Antibody mutations against a VapC family toxin

An arginine stands out from one helix of this site, with glutamates close by and a patch of leucines and methionine alongside. It belongs to the target, a VapC family toxin of a type II toxin-antitoxin system from Actinomycetes, and the binder is an antibody Fv. All structures and binding outcomes here are computed, not measured.

Target: MSSVLLDTHVVLWLATSPERVPPNLTASLTKAEHLFVSPVSAFELAQKARFGRLPQAEAVLARWGELLERMIATELPLTGSEMLHAGSLRWEHRDPFDRLIVAQAQLFGLTVATKDEAIRGFGAVSCEAWE

Starting binder: VH: EVQLVESGGGLVKPGGSLKLSCAASGFTFSSYHMSWVRQTPEKRLEWVAMIYSKGGKKYYPDSVKGRFTISRDNAKNTLYLQMSSLRSEDTAMYYCARPGFLNYIFYWGQGTLVTVSS VL: DIQMTQSPASQSASLGESVTITCLASQTEFSSYAWYQQKPGKSPQLLIYAVSTLDDGVPSRFSGSGSGTKFSFKISSLQAEDFVSYYCQQDYFGISTFGGGTKLEIK

Here is the predicted structure of the unmutated complex.
Amino acid sequence: MSSVLLDTHVVLWLATSPERVPPNLTASLTKAEHLFVSPVSAFELAQKARFGRLPQAEAVLARWGELLERMIATELPLTGSEMLHAGSLRWEHRDPFDRLIVAQAQLFGLTVATKDEAIRGFGAVSCEAWE
Amino acid sequence: EVQLVESGGGLVKPGGSLKLSCAASGFTFSSYHMSWVRQTPEKRLEWVAMIYSKGGKKYYPDSVKGRFTISRDNAKNTLYLQMSSLRSEDTAMYYCARPGFLNYIFYWGQGTLVTVSS
Amino acid sequence: DIQMTQSPASQSASLGESVTITCLASQTEFSSYAWYQQKPGKSPQLLIYAVSTLDDGVPSRFSGSGSGTKFSFKISSLQAEDFVSYYCQQDYFGISTFGGGTKLEIK
Repeated sequence: MSSVLLDTHVVLWLATSPERVPPNLTASLTKAEHLFVSPVSAFELAQKARFGRLPQAEAVLARWGELLERMIATELPLTGSEMLHAGSLRWEHRDPFDRLIVAQAQLFGLTVATKDEAIRGFGAVSCEAWE
Repeated sequence: EVQLVESGGGLVKPGGSLKLSCAASGFTFSSYHMSWVRQTPEKRLEWVAMIYSKGGKKYYPDSVKGRFTISRDNAKNTLYLQMSSLRSEDTAMYYCARPGFLNYIFYWGQGTLVTVSS
Repeated sequence: DIQMTQSPASQSASLGESVTITCLASQTEFSSYAWYQQKPGKSPQLLIYAVSTLDDGVPSRFSGSGSGTKFSFKISSLQAEDFVSYYCQQDYFGISTFGGGTKLEIK
């Protein structure tokens, strides 16, 4: 029944620092019928790695496809219509990565796994409990 | 109910060959990676092979690489381990295992015993 | 390659006591960490994954913790059925390594 889109930091933490993901959330993700990851997360990690802000991100990027296979996760397509939807969200939050995550979650009918309070507070998508 | 049932174990002489099978049921077999893990007489657990859900990628430790081949038949819900050039140190209980999220092994079969002895 | 050093190899304890088992990993990035229980004559069964997440049906007296290279597994208020063997595991992109095991024995 549950289909979940993983936000970027959740993908990273599950791969590198799983203790940073709450145990109940980890259990819920393990039981989810479908897990999804956005190509937006690959871009965000690549950007942060280039700026030297996430040393662990370089290894994740080098093995991106293998990581998704380990998660038994599906990478979502990213189309122009999804980009238009993200840009058109009536949301004051300017972060383009967060807007794309929310837009894809809405279009594919997904719950979002995220710690990001802006996404959780927007109310346009359901979020997994951060507990 | 997830079930994994191994078969094909037995006594074999050094240098011999043996093919293990694992019949899987209770889940969509083609959606999951599969592994073989063995337990030696000294009770050490050793991973021996992993195959991706679609069968394209296979991984082995150096101790068995070139001698063991993992394969799967997704139409028959069956996992295989072809073992050749067997050595006495390959004597173990061989478990079929279903890794899940991030390769945690949520399900294990009951095992099939392989004894390599002259 | 990845190595897991599990200690102690055996531990005696009384009912109601607590015990802690430790595993040291040789590599920390991109690793999955788990703990398994094995009863005599049975296959291993997952208890804890993702460092601290209990598998379904695992009693709350079991717990896991750790970060970096050191991971701990604790059983509080030991019950008779807990005096069996325990293994840690590290998986790195499909390459799995198990600790040497800990046999827990009743005093």

Numbering runs sequentially along each chain, without an antibody scheme. Binder residues are called heavy or light, and all others are the target's. At the start, heavy Leu102, heavy Asn103, light Asp91 and light Phe93 surround that arginine, Arg70. Each round is compared with the baseline, the best design so far.

Q: Do light Y49W and light S52L together leave binding intact?

A: No, they are predicted to impair it severely. Light Tyr49, a framework residue, packs against Thr26 and Thr30 and hydrogen bonds to Thr30. Tryptophan keeps the packing and adds Ala27, but loses the bond. In CDR-L2, light Ser52 only grazes Pro23, whereas leucine presses on Pro23 and Glu19. The lost bond or a greasy group beside a charge could be responsible. The baseline stands.

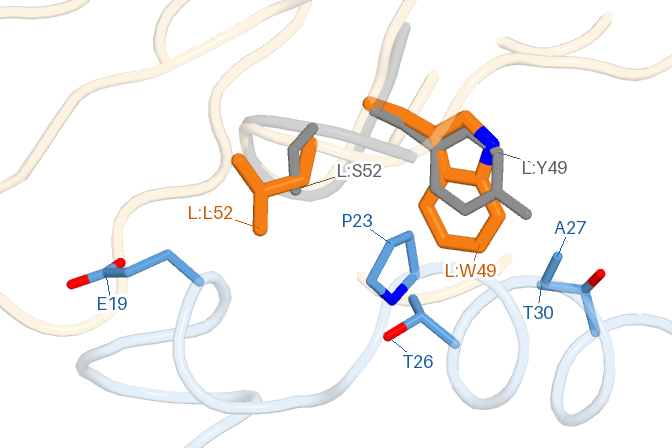
Light Y49W and S52L with Glu19, Pro23, Thr26, Ala27 and Thr30, showing old side chains in gray, new ones in orange and target residues in blue. Dashes in these pictures mark polar contacts in a single prediction; a bond that most other predictions lack is treated as absent in the text.

Q: How would you describe the impact of heavy S53L on binding?

A: Negligible, most likely. Neither serine nor leucine at this CDR-H2 position makes lasting contact with the target, so the added hydrophobic surface seems to have no partner. The mutation is dropped.

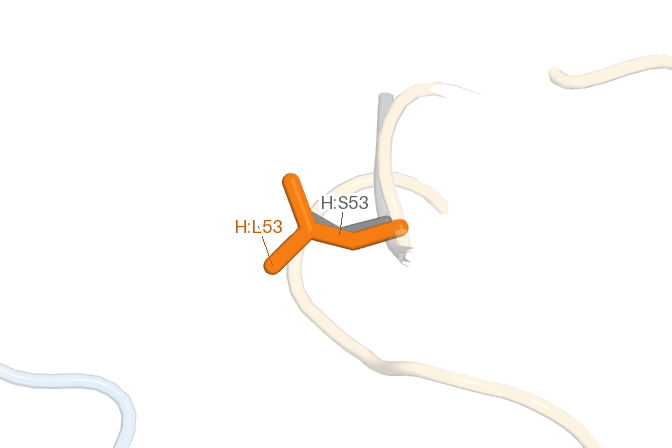
Heavy S53L, with no target residue near enough to draw.

Q: What would you expect heavy F106Y to do to binding strength, if anything?

A: Probably weaken it. Heavy Phe106 in CDR-H3 rests on Thr30, which tyrosine hardly reaches, and light Phe93 also loses its packing on Glu66. The extra hydroxyl may keep the ring from settling. Phenylalanine stays.

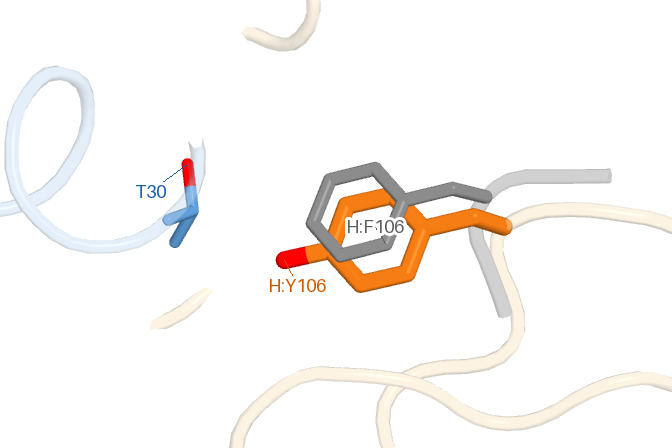
Heavy F106Y beside Thr30.

Q: Could heavy Y32F with heavy F106M weaken the interaction?

A: Yes, the pair likely weakens it. In CDR-H1, either ring at heavy position 32 lies against Ile72, but methionine at heavy 106 only brushes Thr30. That echoes the previous round, though the two mutations cannot be separated. Neither is kept.

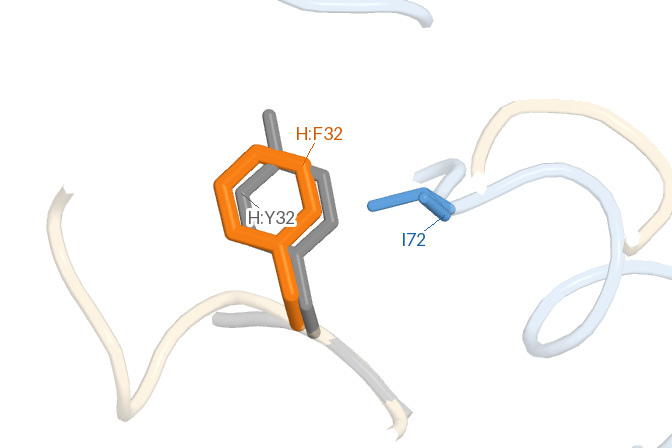
Heavy Y32F beside Ile72.

Q: Say we engineer heavy G100D and light F30Y into the binder. Gain, loss or no real change?

A: A large predicted loss. Heavy Gly100 in CDR-H3 lies just within reach of Arg70 and Ile72. Light Phe30 in CDR-L1 makes a backbone hydrogen bond with Ala15 and packs on Thr16, Gln56, Ala59 and Val60. The mutant cannot be placed reliably on the target, so its contacts offer no explanation. Aspartate may crowd a space that suits glycine, but this is a guess. Both are discarded.

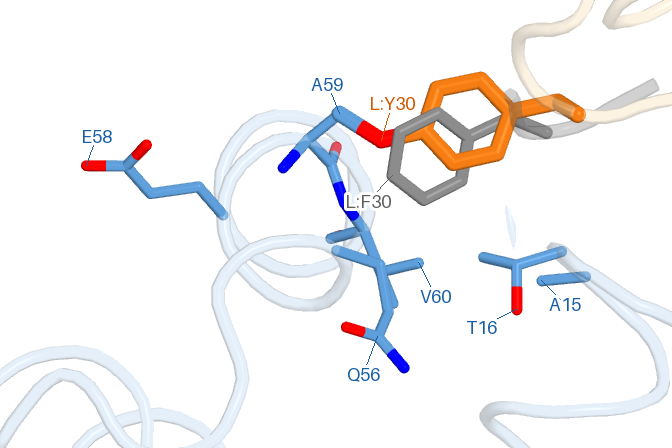
Light F30Y with Ala15, Thr16, Gln56, Glu58, Ala59 and Val60.

Q: Does binding survive heavy Y52Q and light Y49L intact?

A: No, it is predicted to suffer. Heavy position 52 in CDR-H2 trades packing on Glu69 for a hydrogen bond to it. Leucine at light 49 loses the bond to Thr30 and scarcely meets either threonine. Heavy Phe101 gains Leu29 and light Tyr92 bonds to Arg63, apparently without making up the difference. The baseline is unchanged.

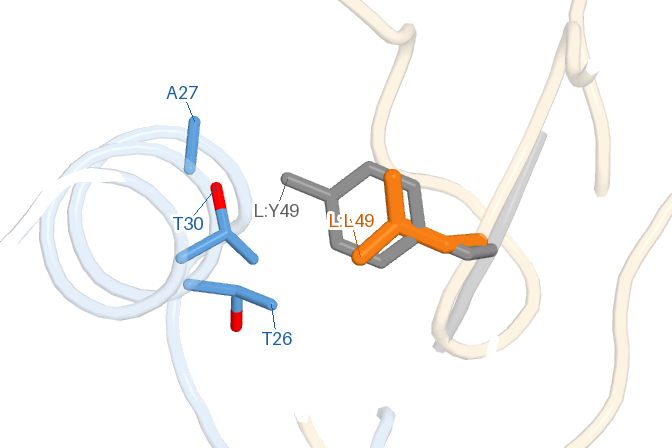
Light Y49L with Thr26, Ala27 and Thr30.

Q: What impact would light S52N with light G94D have on binding?

A: Positive, most likely. Light Asn52 skims Glu19 as well as Pro23, while light position 94 in CDR-L3 has no steady contact before or after. These contacts do not explain the gain, though an added negative charge may suit an arginine-bearing surface. Both mutations enter the baseline.

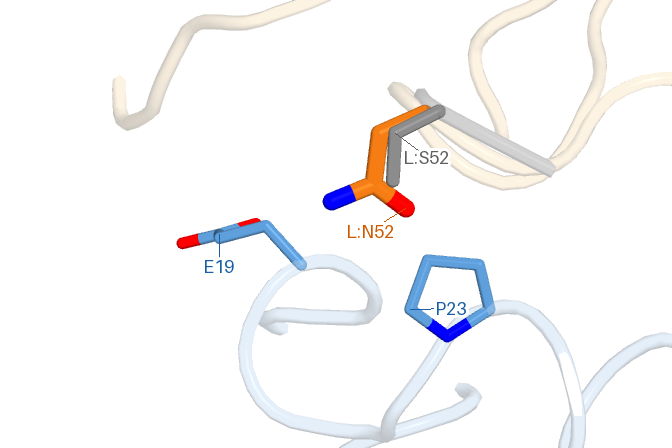
Light S52N with Glu19 and Pro23.

Q: What, if anything, should light Y92G do to binding strength?

A: Probably strengthen it. Neither residue at this CDR-L3 position holds a contact, but the surroundings shift. Heavy Tyr52 gains hydrogen bonds to Glu66 and Arg70 and packs on Glu66, while heavy Phe106 leaves Thr30 and light Ser32 loses a bond to Arg70. Removing an idle ring may let the loops seat differently. Glycine is carried forward.

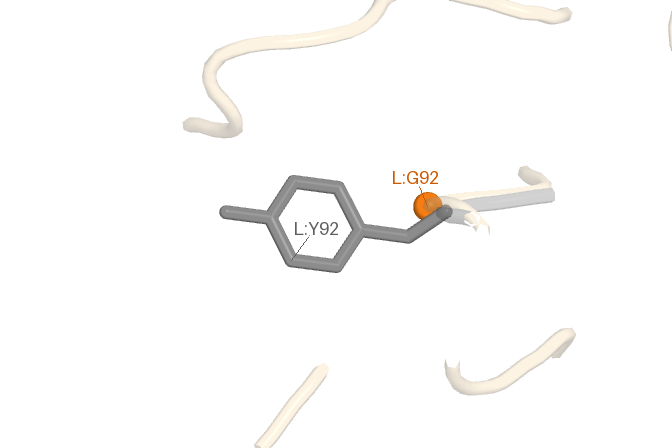
Light Y92G, with no target residue in drawing range.

Q: Could light F30L weaken the interaction with the target?

A: Unlikely; it should stay similar. Light Phe30 now packs on Ala15, Ala59, Val60 and Arg63, and leucine retains only Ala15. Heavy Tyr52 also loses contacts with Glu66 and Arg70. New packing of light Val51 on Pro18 and a backbone bond from light Gly92 to Arg70 may compensate. The baseline keeps phenylalanine.

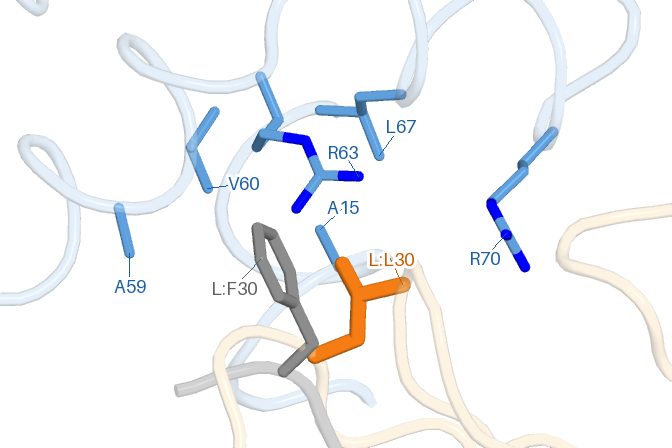
Light F30L with Ala15, Ala59, Val60, Arg63, Leu67 and Arg70.

Q: Suppose we introduce heavy G56S. Gain, loss or no real change?

A: No real change is predicted. This CDR-H2 position stays clear of the target with either residue, leaving the new hydroxyl nothing there to bond with. It is not adopted.

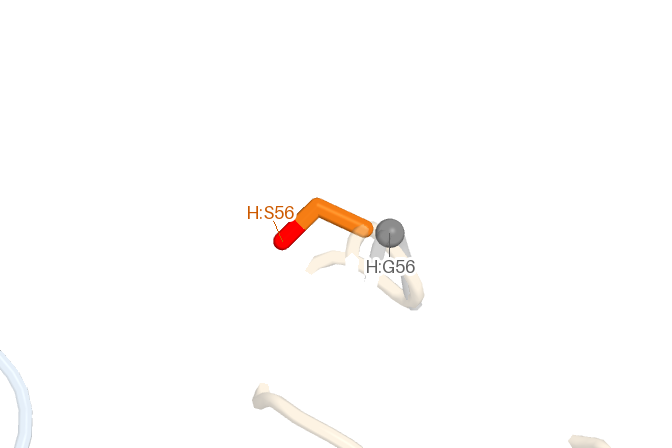
Heavy G56S, with no target residue close enough to show.

Q: Do heavy L102T and light F93W leave binding intact?

A: No, the modelled damage is large. Heavy Leu102 in CDR-H3 packs on Leu14, Arg70 and Met71 and pairs its backbone with that of Arg70. Threonine, shorter and more polar, merely brushes Arg70. Tryptophan at light 93 in CDR-L3 keeps the contacts with Arg63, Leu67 and Arg70, losing Glu66. Other contacts shift too, but losing the leucine's hydrophobic fit is the likelier cause, although it is not tested alone. Both are rejected.

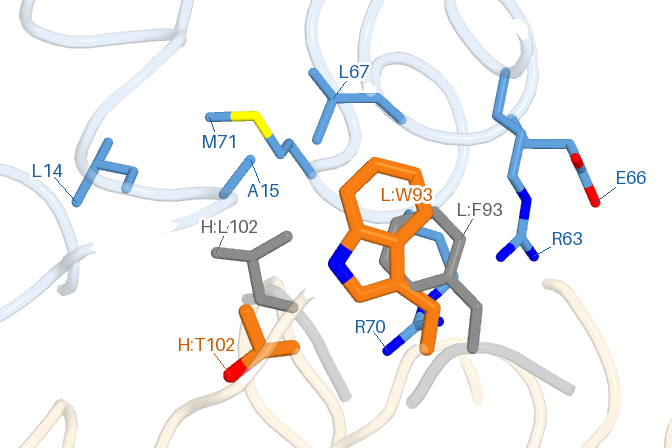
Light F93W and heavy L102T with Leu14, Ala15, Arg63, Glu66, Leu67, Arg70 and Met71.

Q: How would you describe the effect of light Y49Q?

A: Strongly negative for binding, most likely. Glutamine still packs on Thr26 and hydrogen bonds to Thr30, but no longer packs on Thr30. Further away, heavy His33 gains contacts while heavy Tyr52 loses Glu66 and heavy Tyr59 loses a bond to Arg63. The hydrogen bond alone seems insufficient. Together with the tryptophan and leucine rounds, this suggests that tyrosine supplies both a flat face and a well-placed hydroxyl. It stays.

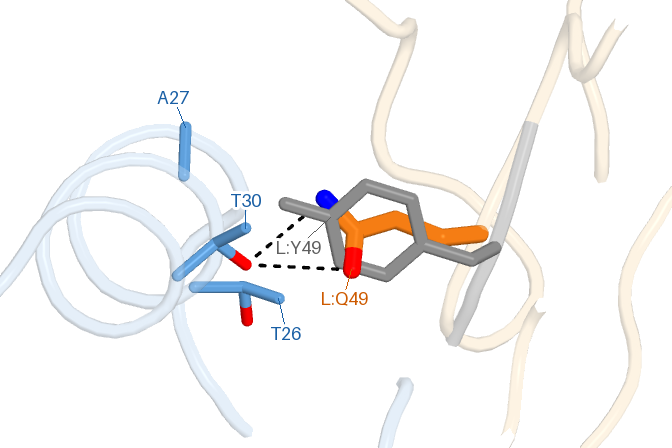
Light Y49Q with Thr26, Ala27 and Thr30.

Q: What would you expect of heavy P99L combined with light S32W?

A: They probably strengthen binding. Heavy position 99 in CDR-H3 remains out of contact. In CDR-L1, light Ser32 has no steady partner, whereas tryptophan packs on Ala15, Leu67 and Arg70 and hydrogen bonds to the Leu14 backbone. Heavy Phe101 gains Leu29, heavy Leu102 adds a bond to Arg70 and heavy Phe106 regains Thr30, while heavy Tyr52 gives up its bonds to Glu66 and Arg70. An indole filling unused space is a plausible cause, but the gain belongs to the pair. Both join the baseline.

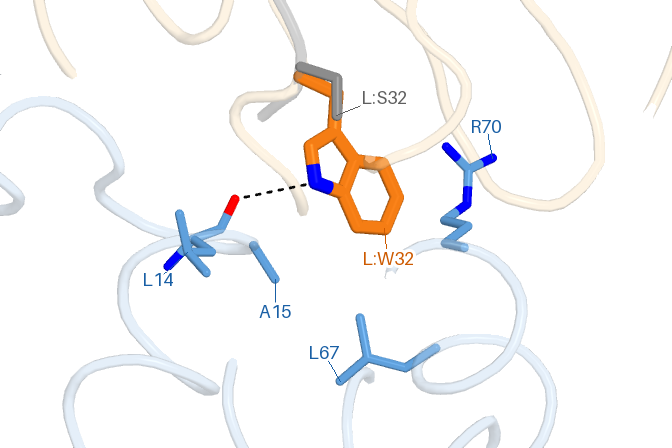
Light S32W with Leu14, Ala15, Leu67 and Arg70.

Q: On this baseline, could light F30L weaken the interaction?

A: Unlikely; it should remain about the same. Light Phe30 now packs only on Ala59, and leucine lightly touches Ala15, Ala59 and Val60. As before, the ring appears dispensable, but the swap brings no advantage and is dropped.

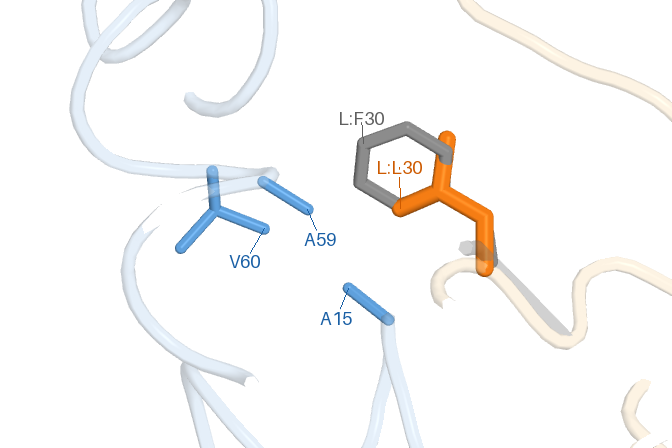
Light F30L with Ala15, Ala59 and Val60.

Q: Say we put heavy Y59R into the binder. Gain, loss or no real change?

A: No real change is expected. Heavy Tyr59 in CDR-H2 hydrogen bonds to Glu66. Arginine makes a salt bridge there, but also brings positive charge close to Arg63, so attraction and repulsion may cancel. Tyrosine is retained.

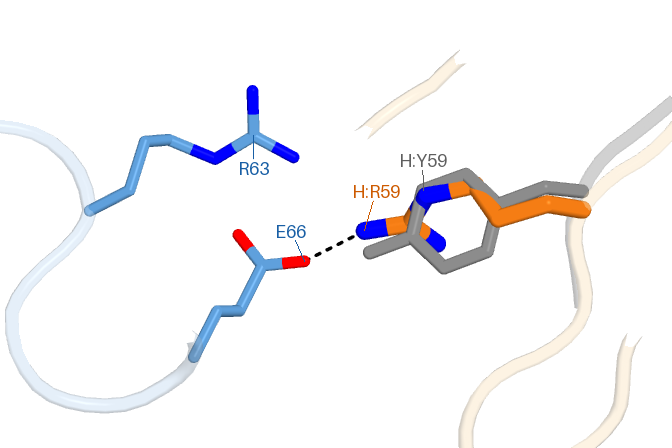
Heavy Y59R with Arg63 and Glu66.

The best design carries heavy P99L and light S32W, S52N, Y92G and G94D. It is predicted to bind far better than the start, with a confidently modelled interface in which light Asp94 now forms a salt bridge with Arg63.

Final binder: VH: EVQLVESGGGLVKPGGSLKLSCAASGFTFSSYHMSWVRQTPEKRLEWVAMIYSKGGKKYYPDSVKGRFTISRDNAKNTLYLQMSSLRSEDTAMYYCARLGFLNYIFYWGQGTLVTVSS VL: DIQMTQSPASQSASLGESVTITCLASQTEFSWYAWYQQKPGKSPQLLIYAVNTLDDGVPSRFSGSGSGTKFSFKISSLQAEDFVSYYCQQDGFDISTFGGGTKLEIK

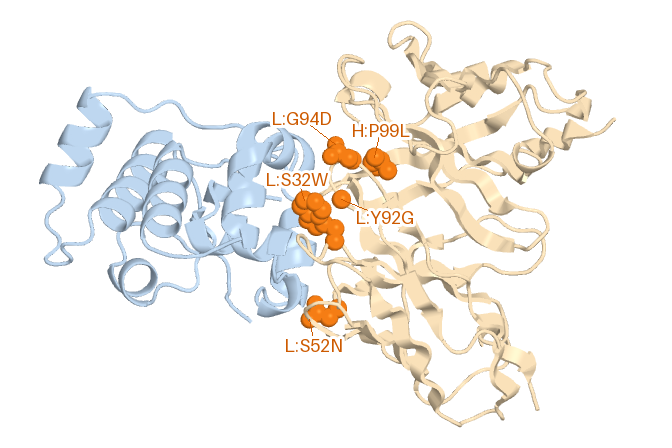
The final complex, with the target in pale blue, the binder in pale orange and side chains that differ from the start as orange spheres.

The predictions favor a binder that encloses Arg70, with a salt bridge from light Asp91, backbone bonds from heavy Leu102 and light Gly92, and packing from light Trp32. They favor large hydrophobic side chains at heavy 101 and 102 against Leu14 and Met71, and an aromatic at light 93 over Leu67. At Thr30, they prefer tyrosine at light 49 and phenylalanine at heavy 106. Around the edge, heavy Lys57, light Asp56 and light Asp94 complement Glu69, Lys31 and Arg63, though none is tested alone.

The predictions argue against replacing light Tyr49 or heavy Phe106 and, less directly, against a small polar residue at heavy 102 or the pairing of heavy G100D with light F30Y. Light 92 does better without its ring. Little is expected from the swaps tried at heavy 53 and 56, from leucine at light 30, or from a salt bridge that brings a like charge beside Arg63.